Substitutions in a nanobody against a bacterial TIGR00725 family protein

A leucine on a loop of the target, a bacterial TIGR00725 family protein, lay at the heart of the site, surrounded by side chains from CDR1 and CDR3 of a 122-residue nanobody. All structures and binding outcomes described here were computed, and none was measured by experiment.

Target sequence: MIIGVIGNSKCSEDIYNISYIVGKEIALSGNILINGGRSGAMEASAKGAYETGGLVIGILPWDKSEANLYIKIPIVAGFGECRNLTIVKSSDVIIAIGGGFGTLSEIAFALKFNIPIVEIDTWYLKSNSKPYPHIHKTEDPKEAVKLAIKLGKKDKGI

Starting nanobody: EVQLVESGGGLVQPGRSLTLSCAASGFDIEYFAMGWYRQAPGKQRELVAAINVRSINYADSVKGRFTISRDNAKNSIYLQMNSLRPEDTALYYCALSRFRRLIRGADDVAYWGQGTQVTVSS

Predicted starting complex, target first:
């Protein structure tokens, strides 16, 4: 399946390490990683997958020359930050790691379009003072990938 | 595993020429950005030349004297250094970029070679 990994273009060392492990575990499971192809958490997850022999697709906003070293297949959207929607809708499941408002927008798209999402160290969303029930959270990157694979299969009826 | 191995350094007289080679393994260089850096004694490491799939760039101090090139079949990049000066004396490093765009600074470098010494003196 295609697993979207979303996170910020600037990140802490801790988020970098978590993202790397997520990428590695996606590749070990024989699944495809898709992300925004730039720096920070995107670079880290791409590196983890690439170094483990995995396939990594990057959706770049304007020019494929901005793709990090670990992107095997760079695809140019040509419409800037709106490429975030393309990443989300191309994914069978999303793993969101840390991040700022760009990450939040991708979380919102996943919820809007009923794409399963697993979150690590990122936004806590509520509706009417209650947690939004469609969001799955964990602190463990290996658990996150395992759960993401389970959720992605369930929604596809496969 | 990514590895970069430089060769071709040595002692040469001013005005002479030297060719550096960087053999790459663990990836195909054709699609990526690479470059040459140098570090003179007591100075910071500086970009000398950069190459990617579309473009080449040189430091002002070496334009017209140095030529970077790529041989995809040998998975290697080269630095042809002509009209060498004592100021060109440095440890020369091969570099692979974090990105596919031309290298702009050392923060862009993902992997370094071990370096090859070039000494230009009488």
């Amino acid at each position: 399946m295609i697993i979207g990994v979303i996170g910020n273009s600037k990140c802490s060392e801790d988020i970098y390490n978590i993202s790397y492990i997520v990428g590695k575990e996606i590749a070990l499971s024989g699944n495809i990683l898709i992300n925004g192809g730039r720096s920070g958490a995107m670079e880290a997850s791409a590196k983890g997958a690439y170094e483990t022999g995995g396939l990594v697709i990057g959706i770049l906003p304007w020019d494929k020359s901005e793709a990090n070293l670990y992107i095997k297949i760079p695809i140019v959207a040509g419409f800037g930050e709106c490429r975030n929607l393309t990443i989300v809708k191309s994914s069978d499941v999303i793993i969101a790691i840390g991040g700022g408002f760009g990450t939040l927008s991708e979380i919102a798209f996943a919820l809007k379009f009923n794409i399963p999402i697993v979150e690590i160290d990122t936004w806590y969303l509520k509706s009417n003072s209650k947690p939004y029930p469609h969001i799955h959270k964990t602190e463990d990157p290996k658990e996150a990938v395992k759960l993401a694979i389970k959720l992605g299969k369930k929604d596809k009826g496969i | 595993e990514v590895q970069l191995v430089e060769s071709g350094g040595g002692l040469v007289q001013p005005g002479r020429s030297l060719t550096l080679s960087c053999a790459a393994s663990g990836f195909d260089i054709e699609y990526f950005a690479m470059g040459w850096y140098r570090q003179a004694p007591g100075k910071q490491r500086e970009l000398v030349a950069a190459i990617n799939v579309r473009s080449i760039n040189y430091a002002d101090s070496v334009k017209g004297r140095f030529t970077i090139s790529r041989d995809n079949a040998k998975n290697s990049i080269y630095l042809q250094m002509n009209s060498l000066r004592p100021e060109d004396t440095a440890l020369y490093y091969c570099a692979l970029s974090r990105f596919r765009r031309l290298i702009r600074g050392a923060d862009d470098v993902a992997y370094w070679g071990q370096g090859t010494q070039v000494t230009v003196s009488s």

That leucine, target Leu69, rested against Phe32, Leu96 and Tyr111 of the starting nanobody. The CDR3 stretch from Arg98 to Arg101 ran along the same target loop, joined to it by main-chain hydrogen bonds. Each variant was made from the best design so far, the incumbent, and compared with it.

The Arg101Trp variant was predicted to associate far less readily than the starting design. Arg101 had lain against target Ser65 and shared a backbone hydrogen bond with it. With tryptophan, no reliable pose emerged, suggesting that a bulky, rigid ring was a poor replacement for the flexible arginine.

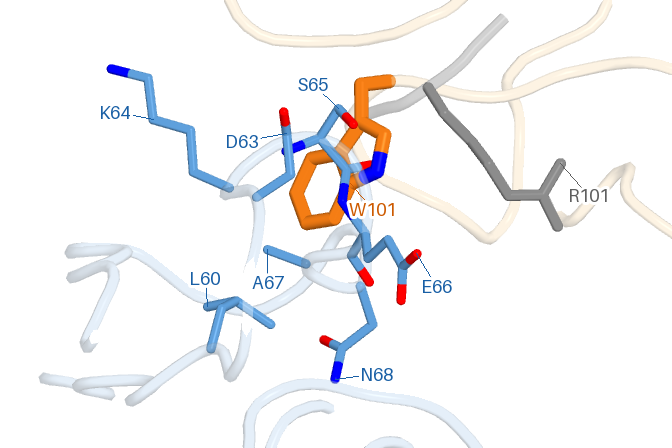
Arg101Trp laid onto the earlier design's pose, with the old side chain in gray, the new one in orange, and target residues including Asp63, Ser65 and Glu66 in blue. Only one of the repeated predictions is pictured each time, with dashes for its possible hydrogen bonds; a bond that most other predictions lack is treated as absent in the text.

Phe99His, in CDR3, was a large predicted regression. The phenyl ring had nestled against Ser39 and Asn68 in the target's loops, whereas the histidine variant could not be placed with confidence. A smaller, more polar ring may have covered that surface less well.

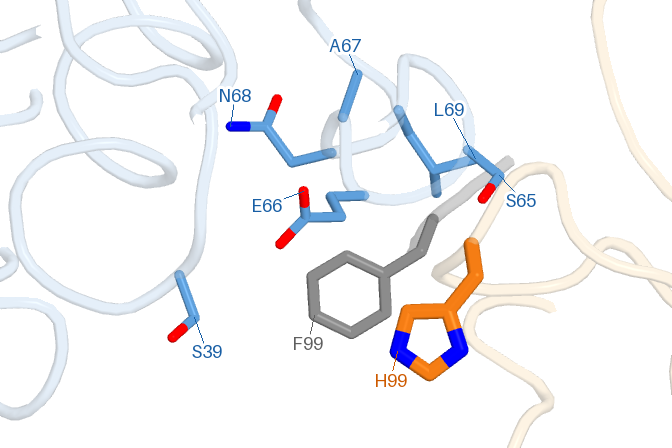
Phe99His near target Ser39, Ala67 and Asn68.

Under Phe32Ile, in CDR1, the predicted affinity moved upward, and this variant became the incumbent. Isoleucine met target Leu69 as phenylalanine had, and nanobody Tyr111 gained a hydrogen bond to target Tyr70. A compact, branched side chain perhaps let its neighbors settle more closely around the leucine.

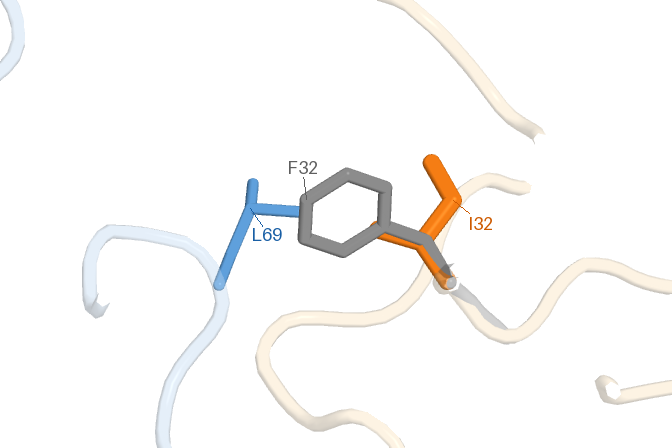
Phe32Ile beside target Leu69.

The binding prediction for Arg101Ser was a heavy loss. In the new incumbent, Arg101 made a salt bridge to target Glu66 as well as its Ser65 contacts. Serine has neither the charge nor the reach for such a bridge, and the modelled complex became uncertain.

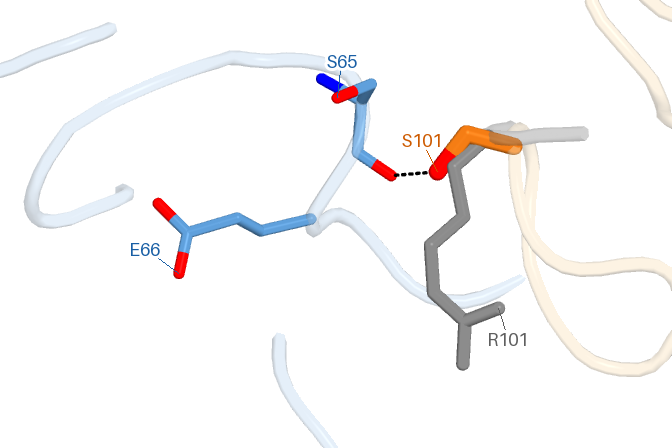
Arg101Ser with target Ser65 and Glu66.

The nanobody bearing Leu96Glu was predicted to underperform the incumbent by a wide margin. Leu96, in CDR3, had made a nonpolar contact with target Leu69. The variant had no dependable pose, plausibly because burying a carboxylate against a leucine strips it of water without supplying a partner.

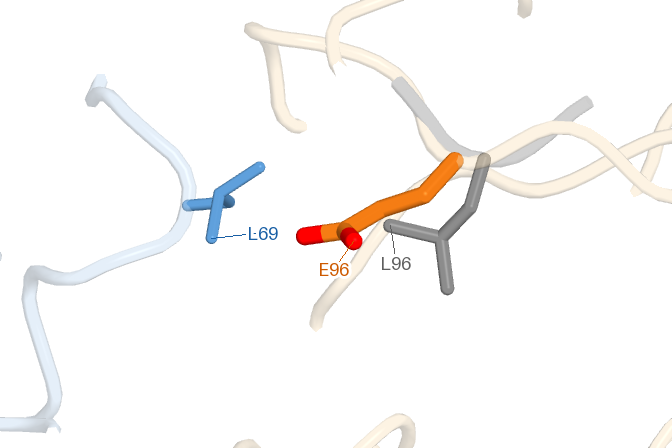
Leu96Glu beside target Leu69.

With Phe99Thr, the nanobody was expected to associate far less readily. No convincing arrangement replaced the one in which the ring covered target Ser39 and Asn68. Like histidine, threonine is smaller and more polar than phenylalanine, so both results pointed to a need for a broad hydrophobic face.

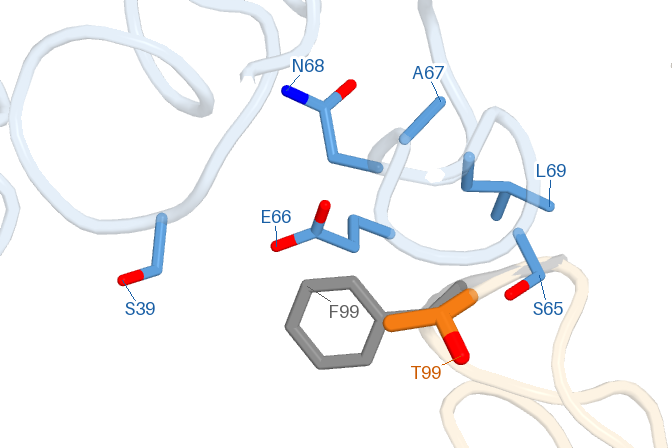
Phe99Thr near target Ser39, Ala67 and Asn68.

Arg100Met, in CDR3, was computed to be a regression. Arg100 had leaned on target Ser65 and on Pro74 in a strand, paired its backbone with target Ala67, and hydrogen-bonded to the backbone of target Ile71. Methionine keeps much of the length but has no side-chain hydrogen bond donor, which may explain why the pose fell into doubt.

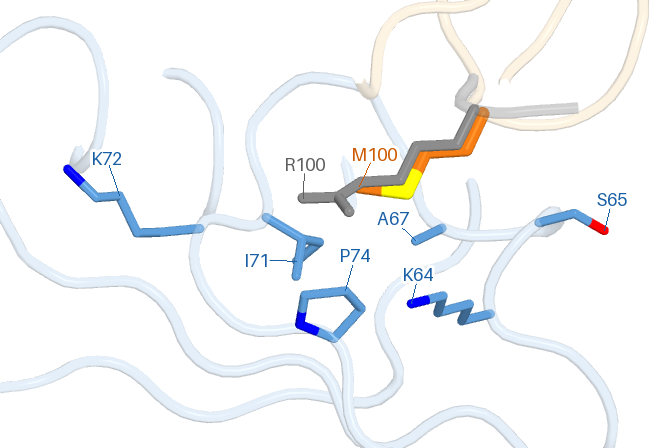
Arg100Met among target Ser65, Ala67, Ile71 and Pro74.

Under Leu96Tyr, the modelled affinity moved sharply downward. Leucine had fitted against target Leu69, but the tyrosine variant could not be positioned reliably. The space probably did not accommodate a large ring with a polar tip.

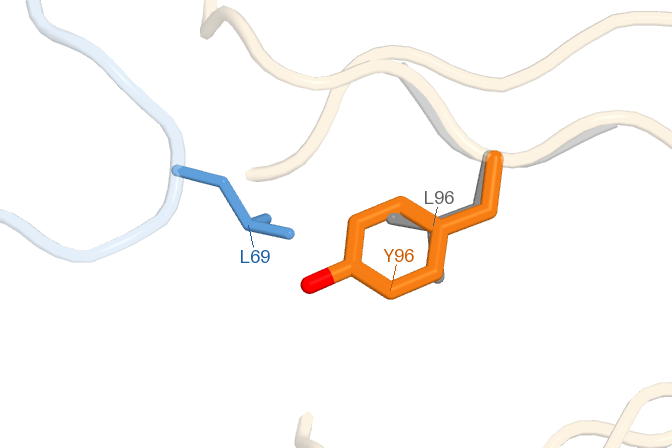
Leu96Tyr laid onto the earlier design's pose, beside target Leu69.

The prediction for Ser97Gly, in CDR3, was a gain, and the substitution was carried forward with Ile32. Serine and glycine alike only grazed target Leu69. Elsewhere, nanobody Arg100 came to rest against target Ala67, and nanobody Tyr111 recovered a hydrogen bond to target Glu51 that the starting design had made. Glycine's backbone freedom may have helped the loop seat its other residues.

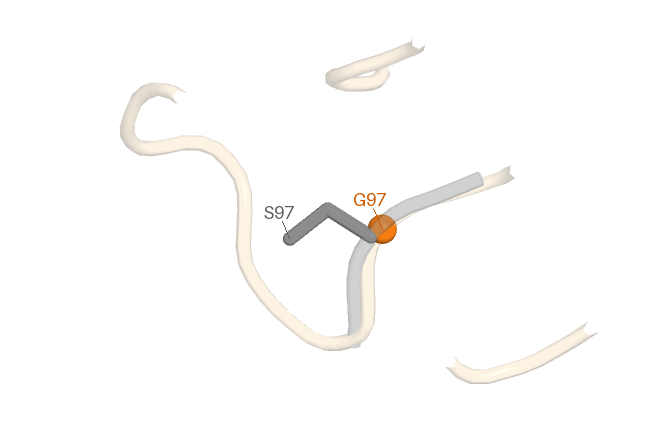
Ser97Gly, with no target residue near enough to be drawn.

The nanobody bearing Leu96Val was predicted to perform much like the incumbent, so Leu96 stayed. Valine maintained the contact with target Leu69. Set beside glutamate and tyrosine, it suggested that a modest aliphatic side chain mattered more here than its exact shape.

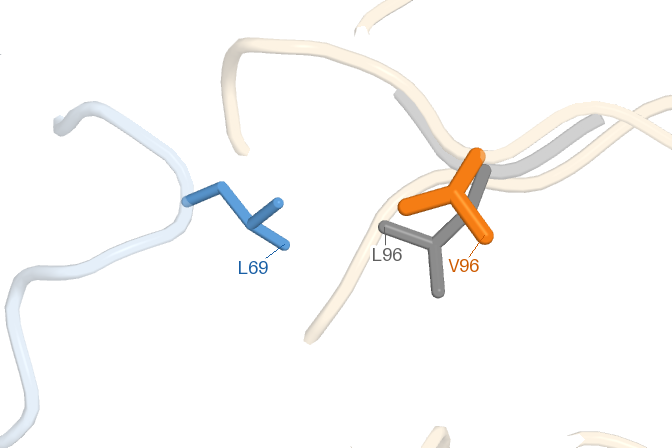
Leu96Val beside target Leu69.

The Phe27Arg variant, altered in CDR1, was predicted to associate less readily. In the incumbent, Phe27 lay against target Tyr50, on a helix, and target Leu69 and Tyr70. Arginine still touched Tyr50 and Leu69 and added hydrogen bonds to Tyr50 and the Leu69 backbone, while nanobody Arg100 gained a backbone bond to target Ser65. The contact between position 27 and Tyr70 disappeared, however, and the extra hydrogen bonds apparently did not repay the loss of aromatic packing.

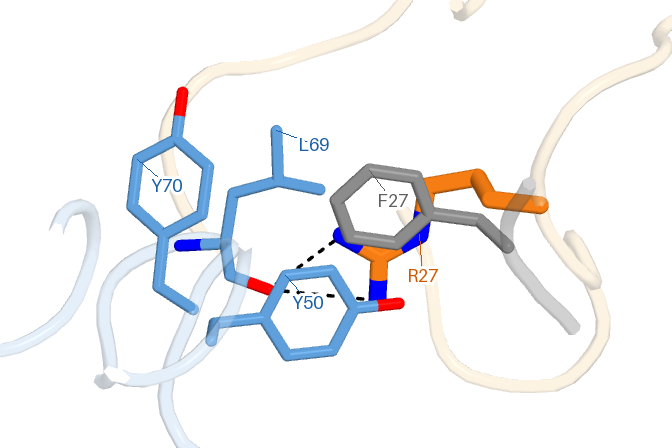
Phe27Arg with target Tyr50, Leu69 and Tyr70.

Arg54Gly + Leu96His was a steep predicted regression. Arg54, in CDR2, had only brushed target Asp63, while Leu96 had adjoined target Leu69. The double variant yielded no trustworthy pose. A polar ring at position 96 would fit the earlier losses there, but neither substitution was tested alone.

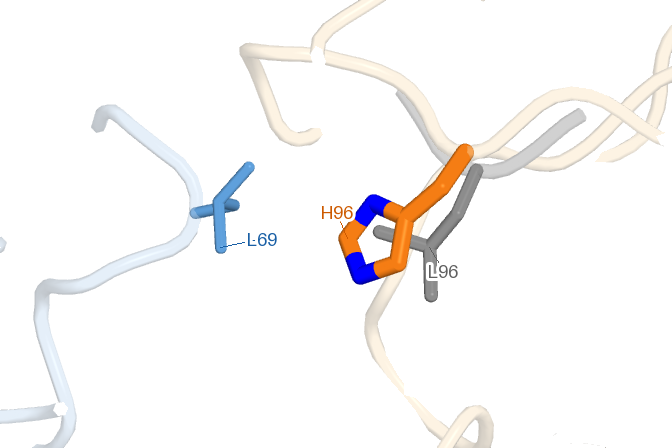
Leu96His beside target Leu69.

Under Arg101Gly, the computed affinity moved downward. Glycine preserved the backbone hydrogen bond with target Ser65 but had no side chain to lay against it. Nanobody Tyr111 also lost its bond to target Glu51, although nanobody Arg54 gained a salt bridge to target Asp63. Position 101 therefore seemed to contribute more than its main chain.

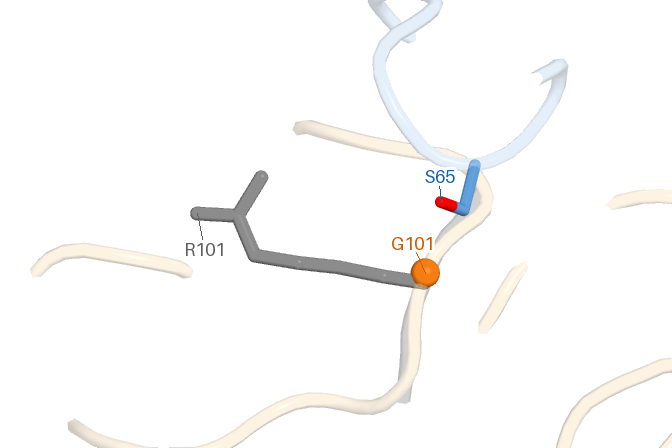
Arg101Gly beside target Ser65.

The binding prediction for Ile32Leu + Ser55Gly was a gain, and both substitutions joined Gly97 in the incumbent. Leucine took over isoleucine's contact with target Leu69, while position 55, in CDR2, had no persistent target contact before or after. Nanobody Arg54 formed a salt bridge with target Asp63, and nanobody Ala110 closed in on Leu69. A better fit at position 32, a more flexible CDR2, or both could have been responsible.

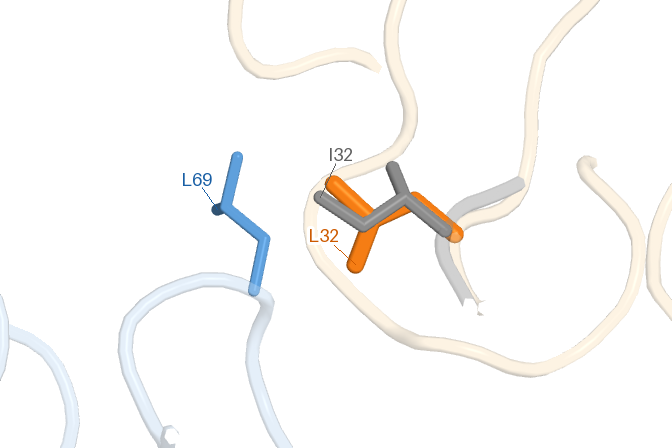
Ile32Leu beside target Leu69.

The nanobody bearing Leu32Met underperformed the incumbent in the predictions. Methionine still reached target Leu69, but surrounding contacts fell away: the backbone hydrogen bond from nanobody Gly26 to target Tyr50, the packing of nanobody Phe27 against target Tyr70, and that of nanobody Ala110 against Leu69. The longer, unbranched chain may have nudged this cluster apart.

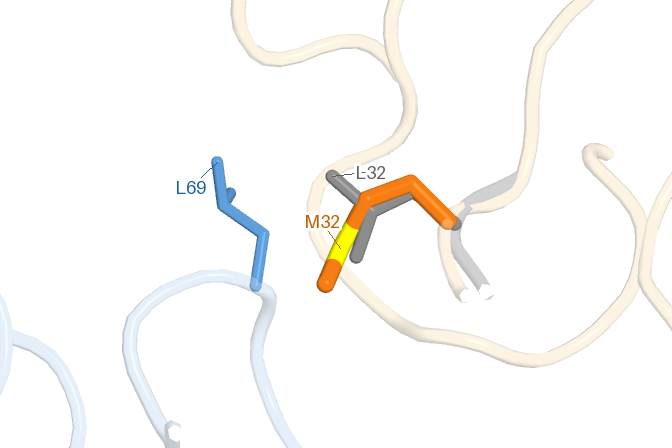
Leu32Met beside target Leu69.

The Tyr31Asn + Arg101Ser variant was expected to associate less readily. Neither residue at position 31, in CDR1, engaged the target consistently. Ser101 held the backbone bond with target Ser65 but gave up arginine's packing there, and nanobody Leu96 and Ala110 both lost touch with target Leu69. This agreed with the other losses at position 101, though a share for Tyr31Asn could not be excluded.

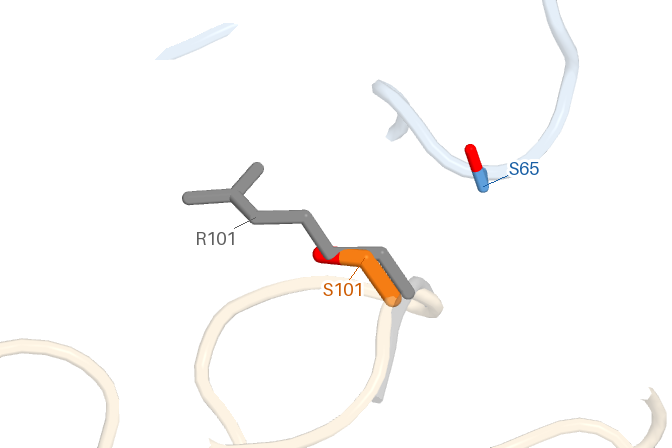
Arg101Ser beside target Ser65.

Arg98Leu + Arg101Tyr was computed to be a severe regression. Arg98 had formed a salt bridge with Glu43 on a target helix and a backbone hydrogen bond with target Leu69, while Arg101 had engaged target Ser65. With both positive charges removed, no credible complex was obtained, and the effects of the two substitutions could not be separated.

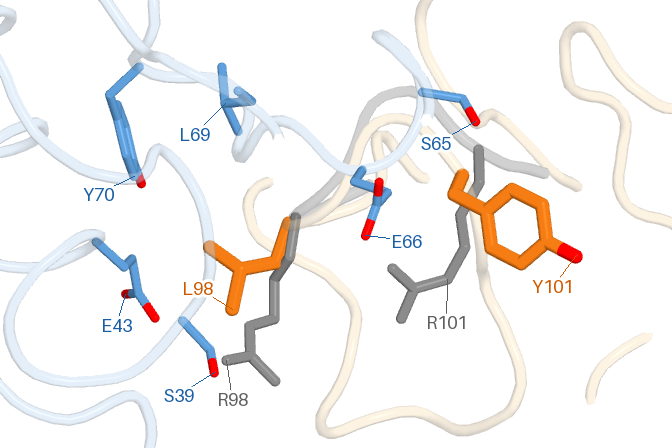
Arg98Leu + Arg101Tyr with target Glu43, Ser65, Glu66 and Leu69.

Under Arg98Thr, the predicted affinity moved far downward, and the binding mode was left unresolved. Threonine could in principle make the same backbone bond to target Leu69, but it is short and neutral. The salt bridge to target Glu43 was thus the likely missing piece.

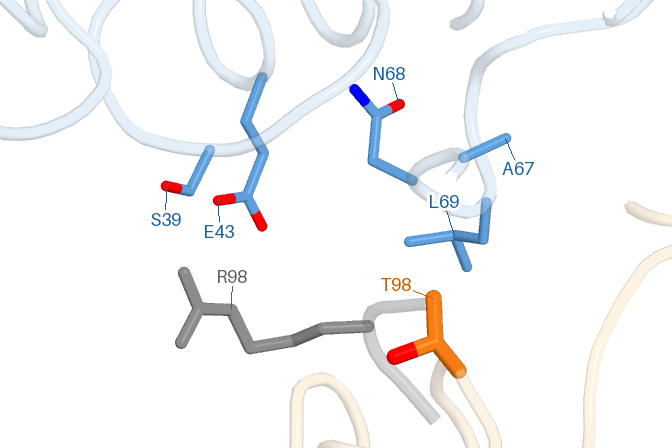
Arg98Thr laid onto the earlier design's pose, near target Ser39, Glu43 and Leu69.

The best design overall was the incumbent established by Ile32Leu + Ser55Gly. It differed from the start by Phe32Leu + Ser55Gly + Ser97Gly and was predicted to bind far better.

Final nanobody: EVQLVESGGGLVQPGRSLTLSCAASGFDIEYLAMGWYRQAPGKQRELVAAINVRGINYADSVKGRFTISRDNAKNSIYLQMNSLRPEDTALYYCALGRFRRLIRGADDVAYWGQGTQVTVSS

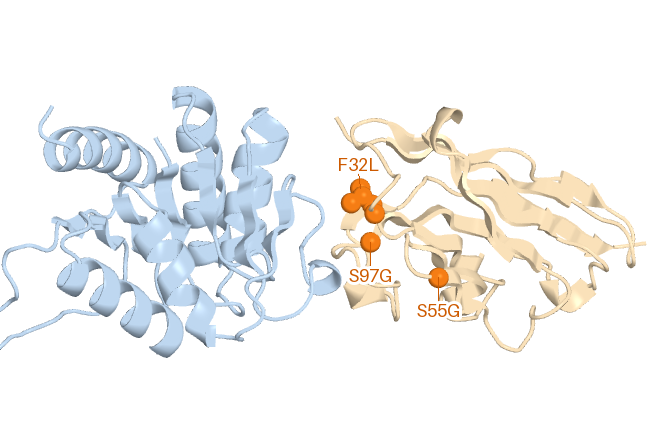
The whole final complex, with the target in pale blue, the nanobody in pale orange, and the side chains that differ from the start as orange spheres.

Taken together, the predictions favored a binder that enclosed target Leu69 in a snug hydrophobic cluster. On the nanobody, that meant a branched aliphatic residue at position 32, leucine or valine at 96, and phenylalanine at 27 against target Tyr50 and Tyr70. Nanobody Ala110 and Tyr111 completed the cluster but were never varied. Along CDR3, the predictions favored arginine at 98 for target Glu43, phenylalanine at 99 for target Ser39 and Asn68, arginine at 100 for the backbone of target Ile71, and arginine at 101 against target Ser65. Glycine was preferred at 97, while glycine at 55 was supported only together with Leu32.

The predictions weighed against a charged residue or a ring at 96, phenylalanine or methionine at 32, arginine at 27, smaller polar residues at 99, and every replacement tried for the arginines at 98, 100 and 101.